Target, a cadherin domain-containing protein from unclassified Caudoviricetes: MSRLQTRPKIGLKFNLSKLGTKAVYSGAIIALSNSSVAESALVGATIGSLSVYGGRGTYVFTISEDLDDKFVISGSSLNLENTVDFETKTSHSVTIRASNGVDHFVERNFVIAVTDVVE

Starting antibody Fv: VH: QVQLQQSGPRLVRPSQTLSLTCAISGDSISSSGSYWSWIRQSPSRGLEWLGRTLLGDRPLNYYAVSVKSRITVNPDTSRNQFTLQLNSVTPEDTALYYCARDVRGYYSRFYFDYWGQGTLVTVSS VL: QSALTQPASVSGSPGQSITISCTGTSSDVGIIDYVSWYQQHPDKAPKVLLYDVSFRPSGVSSRFSGSKSGNTASLTISGLQAEDQADYHCSSHVYGSTFVFGGGTKLTVL

Here is the predicted structure of the unmutated complex.
Amino acid sequence: MSRLQTRPKIGLKFNLSKLGTKAVYSGAIIALSNSSVAESALVGATIGSLSVYGGRGTYVFTISEDLDDKFVISGSSLNLENTVDFETKTSHSVTIRASNGVDHFVERNFVIAVTDVVE
Amino acid sequence: QVQLQQSGPRLVRPSQTLSLTCAISGDSISSSGSYWSWIRQSPSRGLEWLGRTLLGDRPLNYYAVSVKSRITVNPDTSRNQFTLQLNSVTPEDTALYYCARDVRGYYSRFYFDYWGQGTLVTVSS
Amino acid sequence: QSALTQPASVSGSPGQSITISCTGTSSDVGIIDYVSWYQQHPDKAPKVLLYDVSFRPSGVSSRFSGSKSGNTASLTISGLQAEDQADYHCSSHVYGSTFVFGGGTKLTVL
Repeated sequence: MSRLQTRPKIGLKFNLSKLGTKAVYSGAIIALSNSSVAESALVGATIGSLSVYGGRGTYVFTISEDLDDKFVISGSSLNLENTVDFETKTSHSVTIRASNGVDHFVERNFVIAVTDVVE
Repeated sequence: QVQLQQSGPRLVRPSQTLSLTCAISGDSISSSGSYWSWIRQSPSRGLEWLGRTLLGDRPLNYYAVSVKSRITVNPDTSRNQFTLQLNSVTPEDTALYYCARDVRGYYSRFYFDYWGQGTLVTVSS
Repeated sequence: QSALTQPASVSGSPGQSITISCTGTSSDVGIIDYVSWYQQHPDKAPKVLLYDVSFRPSGVSSRFSGSKSGNTASLTISGLQAEDQADYHCSSHVYGSTFVFGGGTKLTVL
């Protein structure tokens, strides 16, 4: 338990869209263990692990937005779908949804930095 | 309702460039969460995905390895359409060409939810 | 050969259930985990029936269902009807933002 005092503060979303369904807002927060990827990383490489702090039960992670088509989720891992290039674009955004399969979900936007491979 | 309307020539000579257009109605080529593909179908190869384009901060394109050296897919936001260019065609490029919209499924992988009507292109002297 | 293998043809009688398989033909791990299925009538464009193995878009009959086991995804059509006679294609979205299709299966309704 290396970072128990560190908390993400951003990106919570509330979904009240269903009429007649109990909409439940959660204080849960999606966390990502690493938010950078080297431009030399291979397709399929793991970028980081996803988890939910303050959730209710088991969460399934999905991507709700990835405009550059750079990412994919495998279980609770965020993986590289396509190669990245620091000189083309230094970061890519991804919005991730976590749902417990009942009526609880949260979303969070992450900015994944591309690290330059010098020389 | 989303519709994809294809146009372009049906006969192309060997070594020339095949060009097709797909016009989009009921959606915007710029809408987030959608990508735009070309797929072809022939008796010998069945369905074969060729390439896709998306609009983010810059146009991004992904192409099948088999055609990567010869293909370009170009979005045109002002006309809400996208085009296929396939250079240096041979008779093996004779096929029924489709455009399609790619959307994310539940697990964030893409599938093709709307298809154009198809354009049969013959490559022949 | 395609990375996805389908039987060339299957047949069934009205009212029966039939299953069409889509098998990964390489060591590609997970190629069938996100399979989509398309129905194609003669001279028509393909139409999506299922995505992500078992999810059904709005407007697609509940007679169409999907499953996977091992390295094989399956499309099952229950209560077979004459209008189900068509070609059926499986497809997968693979790493590198590319797609592969199976060879297709012709379903004949007897």

The site spans target strands carrying I63, V72 and N79, and loops bearing the acidic D68, D69 and E81. Binder residues are labelled VH or VL and numbered sequentially along each chain; unlabelled residues are the target's. All structures and binding effects here are computed, not measured.

Trial 1 combines VH Y106->F, VH R109->L and VL S97->H. VH Y106 grazes V60 and T62, VH R109 rests on V72 and salt-bridges E81, and VL S97 hydrogen-bonds to D69 and E81. Predicted affinity is much lower, with no reliable pose. Losing polar partners for the acidic loops is a plausible cause.

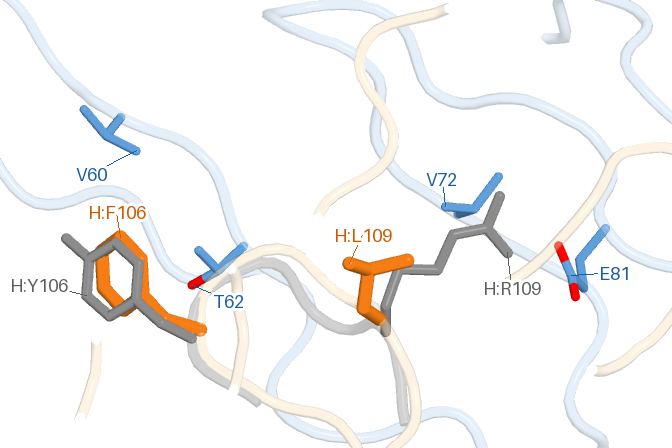
VH Y106->F and VH R109->L near V60, T62, V72 and E81, with old side chains gray, new ones orange and target residues blue. Only one of the repeated predictions is pictured each time, with dashes for its possible hydrogen bonds; some don't hold up in repeat predictions, and the text doesn't count them.

Trial 2 makes VH Y35->R, VH L60->R and VH Y106->F. VH Y35 bonds to the D66 backbone and touches D69, VH L60 lies against D68, and VH Y106 skims V60 and T62. Predicted affinity is higher, and this becomes the incumbent. In a shifted pose, VH R60 bonds to the L67 backbone, VH F106 meets T62, and VH R35 has no stable partner. VH R58 now pairs with D68, while the salt bridges from VH R52 to D69 and VH D57 to K89 disappear. Extra positive charge may suit this acidic surface, though no single mutation can be credited.

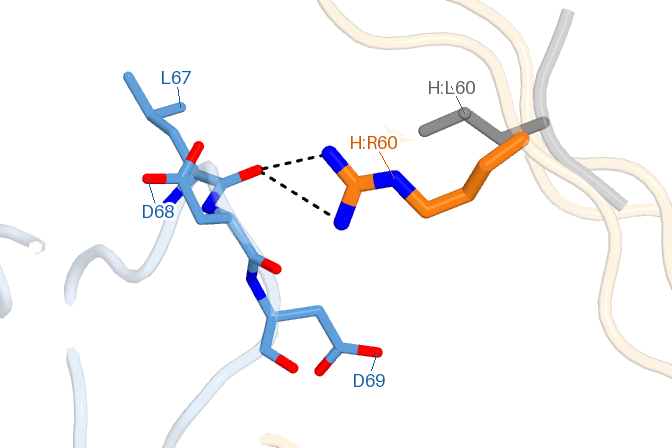
VH L60->R beside L67, D68 and D69.

Trial 3 tests VH R35->L, VL V29->L and VL D33->L. VH R35 lacks lasting contacts; both VL residues brush S74, and VL D33 also G75. Predicted affinity is far lower, and the complex is poorly defined. Such faint contacts do not explain the drop.

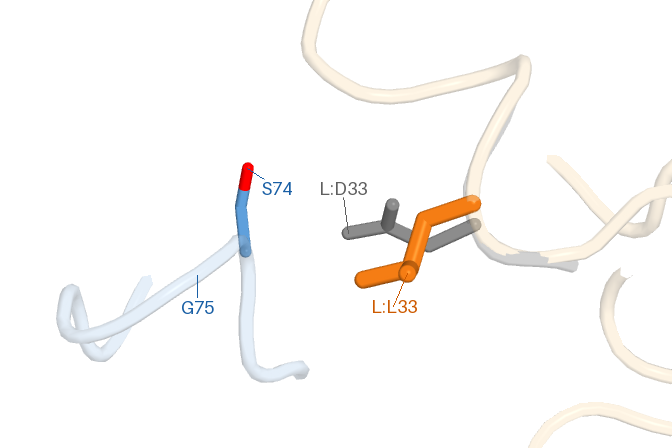
VL D33->L near S74 and G75.

Trial 4 introduces VH R58->L, VH S108->R and VL G96->R. VH R58 touches L67 and pairs with D68, close to the like-charged K89. VH S108 bonds to the I63 backbone, and VL G96 bonds backbone to backbone with E81. The result is much lower predicted affinity and no dependable placement. Long arginines may crowd these close backbone contacts.

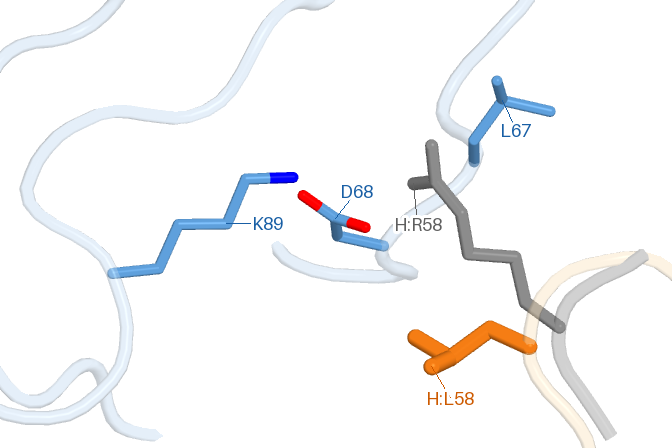
VH R58->L with L67, D68 and K89.

Trial 5 brings VH R109->Q, VL G96->K and VL S97->R. In the incumbent, VH R109 bridges D69 and E81 and touches V72, VL G96 holds E81, and VL S97 bonds to D69, E81 and N82. Predicted affinity falls sharply, and no convincing pose emerges. Net positive charge rises, so placement and fit seem to matter more than charge alone.

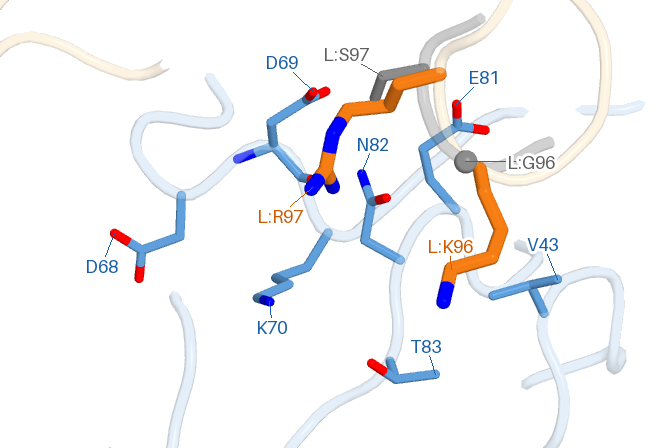
VL S97->R and VL G96->K near D69, E81 and N82.

Trial 6 tries VH R58->F, VH R109->L and VL Y34->F. The arginines pair with D68 and with D69 and E81, respectively; VL Y34 touches V72 and bonds to the I73 backbone. Predicted affinity comes out much lower. VH F58 only grazes T88, VH L109 disengages, and VL F34 keeps V72 but lacks the hydroxyl to bond with I73. Hydrophobic replacements apparently cannot make up for the lost polar bonds.

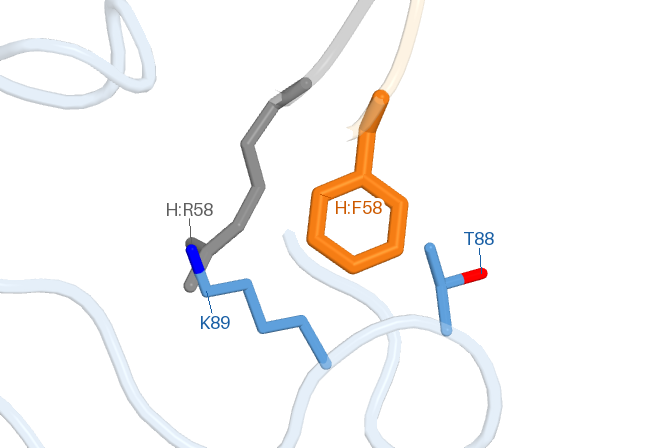
VH R58->F near T88 and K89.

Trial 7 changes CDR-L3 with VL Y95->W, VL G96->M and VL S97->K. VL Y95 nestles against V43, G44, V72 and E81 and bonds to N79, while the next two residues hold E81 and its surroundings. Predicted affinity is far lower, without a settled binding mode. Every replacement is larger, perhaps too large for this closely fitted loop.

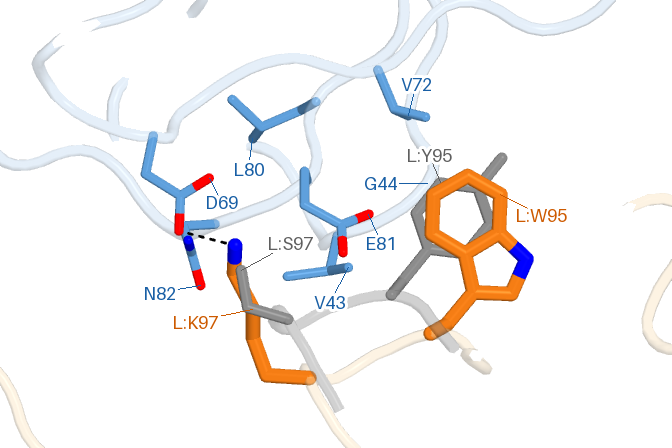
VL Y95->W and VL S97->K among V43, G44, D69, V72 and E81.

Trial 8 applies VH F106->R, VL Y95->V and VL G96->R, altering the ring on T62, the ring on V43, G44 and V72, and the glycine bonded to E81. Predicted affinity drops steeply, leaving the pose uncertain. Valine probably cannot match tyrosine's reach, and arginine may obstruct the backbone pairing.

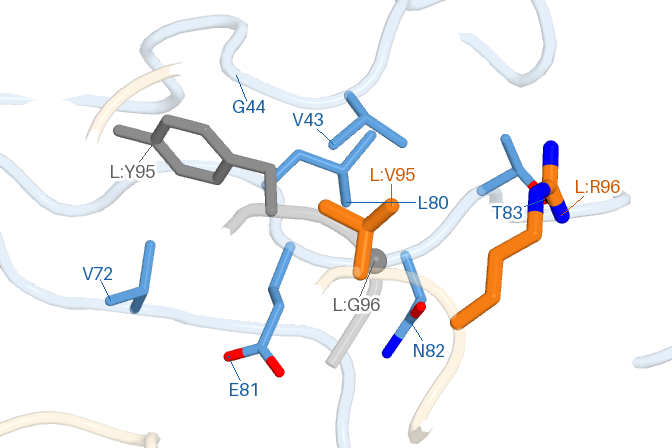
VL Y95->V and VL G96->R near V43, G44, V72 and E81.

Trial 9 makes VH R58->L, VL G30->K and VL V94->I. VH R58 engages L67 and D68, whereas VL G30 just reaches S74 and VL V94 just reaches E81. Predicted affinity is essentially unchanged, so the incumbent stays. VH L58 loses contact and the VL positions remain marginal, but the pose moves: VH R35 and VH R52 pair with D69, and VH R60 with D68. Nearby arginines appear to compensate.

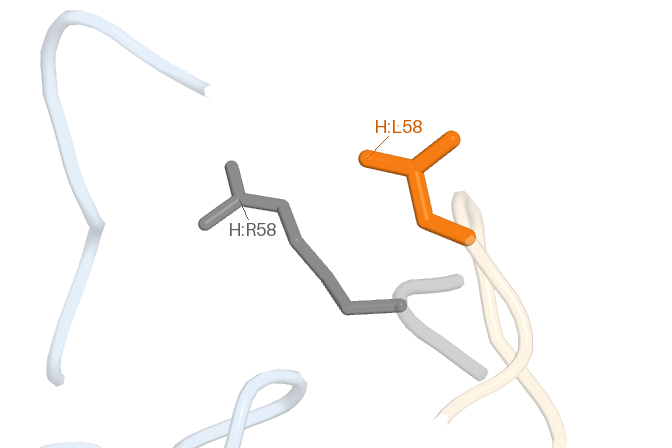
VH R58->L, with no target residue near enough to draw.

Trial 10 combines VH R109->K, VH F110->Y and VL T98->R. Of these, only VH R109 steadily contacts the target, at D69, E81 and V72. The variant has higher predicted affinity and becomes the incumbent. VH K109 keeps D69 and V72, exchanging the E81 salt bridge for a hydrogen bond to the F71 backbone. VH Y110 and VL R98 find no lasting partners. Lysine may fit better, or the other mutations may help indirectly.

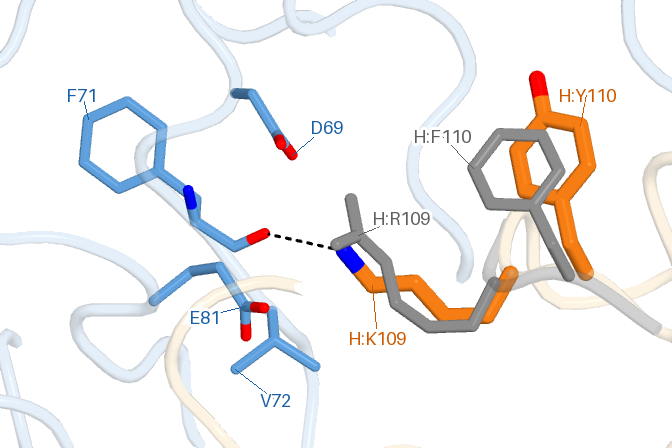
VH R109->K and VH F110->Y, shown with D69, F71, V72 and E81.

Trial 11 tests VH F106->T, VL Y95->W and VL G96->A. VH F106 now only brushes T62, VL Y95 covers V43, G44 and V72 and bonds to N79, and VL G96 pairs with E81. Predicted affinity is much lower, with no trustworthy pose. Even a methyl group may disturb the glycine's fit, although tryptophan could equally be responsible.

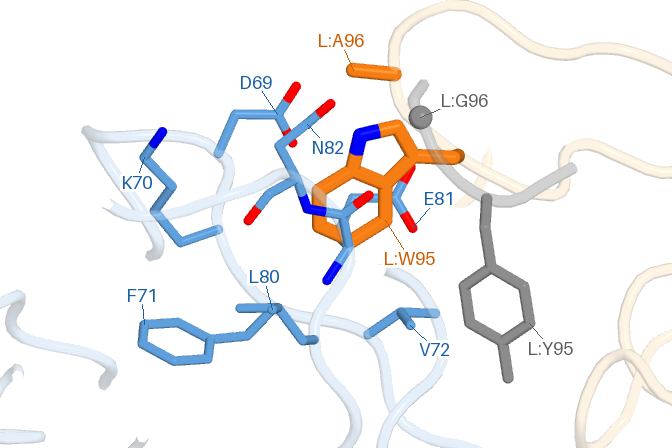
VL Y95->W and VL G96->A near V72, L80, E81 and N82.

Trial 12 introduces VH R104->L, VH Y107->V and VL S97->Y. VH R104 bonds to the I63 and S64 backbones, VH Y107 lies on V60 and T62, and VL S97 links D69, E81 and N82. A large fall in predicted affinity follows, and the pose is unresolved. Weakened strand contacts and crowding at the serine's position are both possible causes.

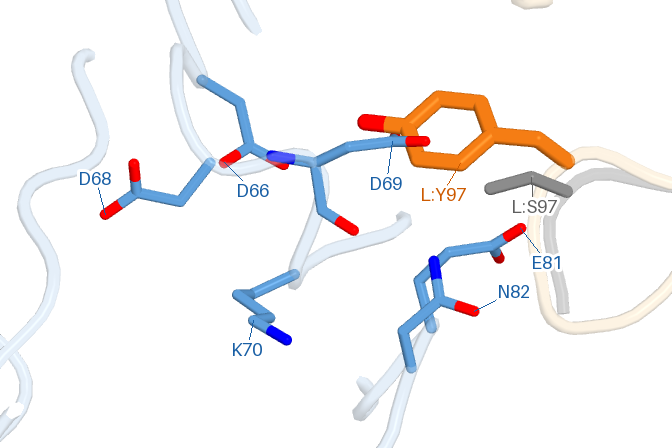
VL S97->Y beside D69, E81 and N82.

Trial 13 tries VH S31->L, VH K109->R and VL D33->N. VH S31 has no stable contact, VH K109 engages D69, F71 and V72, and VL D33 bonds to the G75 backbone. Predicted affinity holds about level, and the incumbent is retained. VH R109 regains E81 and loses F71, VL N33 merely skims G75, and VH L31 stays unengaged. This suggests either cation serves at VH 109, and cautions against crediting lysine for trial 10.

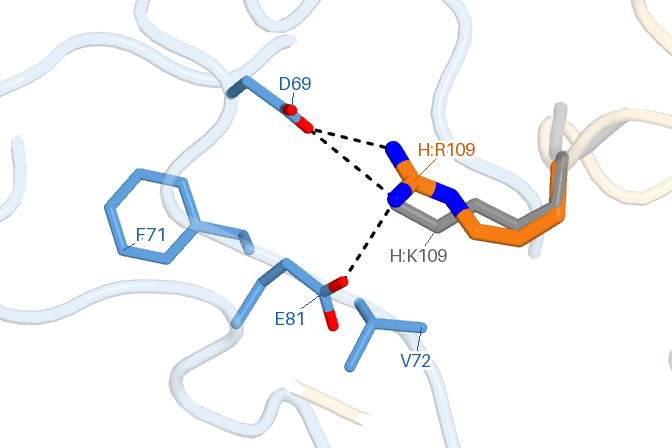
VH K109->R with D69, F71, V72 and E81.

Trial 14 applies VH R60->Y, VH Y107->Q and VL G96->I. VH R60 bonds to the L67 backbone and touches D68, VH Y107 covers V60 and T62, and VL G96 holds E81. Predicted affinity is far lower, and the binder cannot be placed reliably. Branched isoleucine may disrupt the backbone pairing, with the VH mutations possibly adding to the loss.

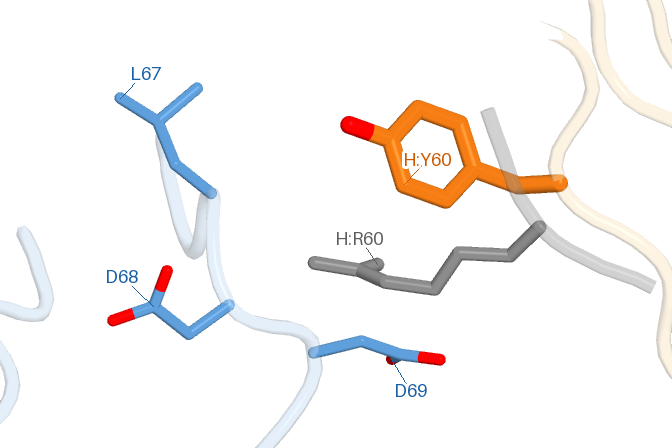
VH R60->Y beside L67, D68 and D69.

The best design overall comes from trial 10: VH: QVQLQQSGPRLVRPSQTLSLTCAISGDSISSSGSRWSWIRQSPSRGLEWLGRTLLGDRPRNYYAVSVKSRITVNPDTSRNQFTLQLNSVTPEDTALYYCARDVRGFYSKYYFDYWGQGTLVTVSS VL: QSALTQPASVSGSPGQSITISCTGTSSDVGIIDYVSWYQQHPDKAPKVLLYDVSFRPSGVSSRFSGSKSGNTASLTISGLQAEDQADYHCSSHVYGSRFVFGGGTKLTVL

It carries VH Y35->R, VH L60->R, VH Y106->F, VH R109->K, VH F110->Y and VL T98->R. Its predicted affinity is much higher than the starting design's, and its modelled interface is moderately confident.

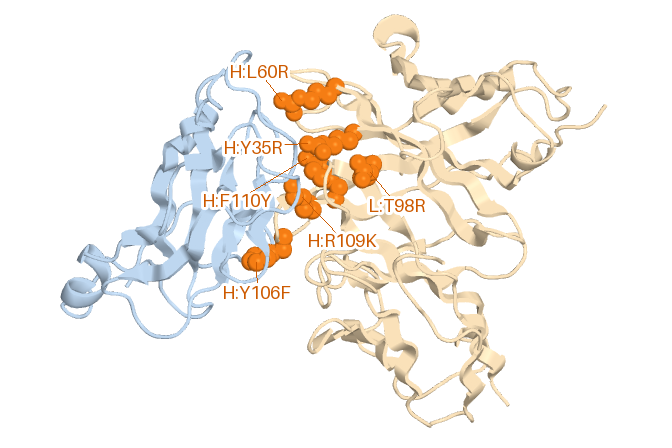
The whole final complex, with the target pale blue, the binder pale orange and side chains that differ from the start as orange spheres.

The predictions favor a compact CDR-L3 against E81: tyrosine at VL 95 to cover V43, G44 and V72 and reach N79, glycine at VL 96 for backbone pairing, and serine at VL 97 to bond with D69, E81 and N82. They also favor lysine or arginine at VH 109 facing D69, and arginines around VH 58 and VH 60 near D68, although VH R58 appears replaceable. VH R104, VH Y107, VH S108 and VL Y34 hold the strands in the model and seem worth keeping. Mutations always come in groups, so these assignments are inferences. Still, every variant that alters VL 95, enlarges VL 96 or VL 97, or neutralizes VH 109 has much lower predicted affinity, making those the clearest changes to avoid.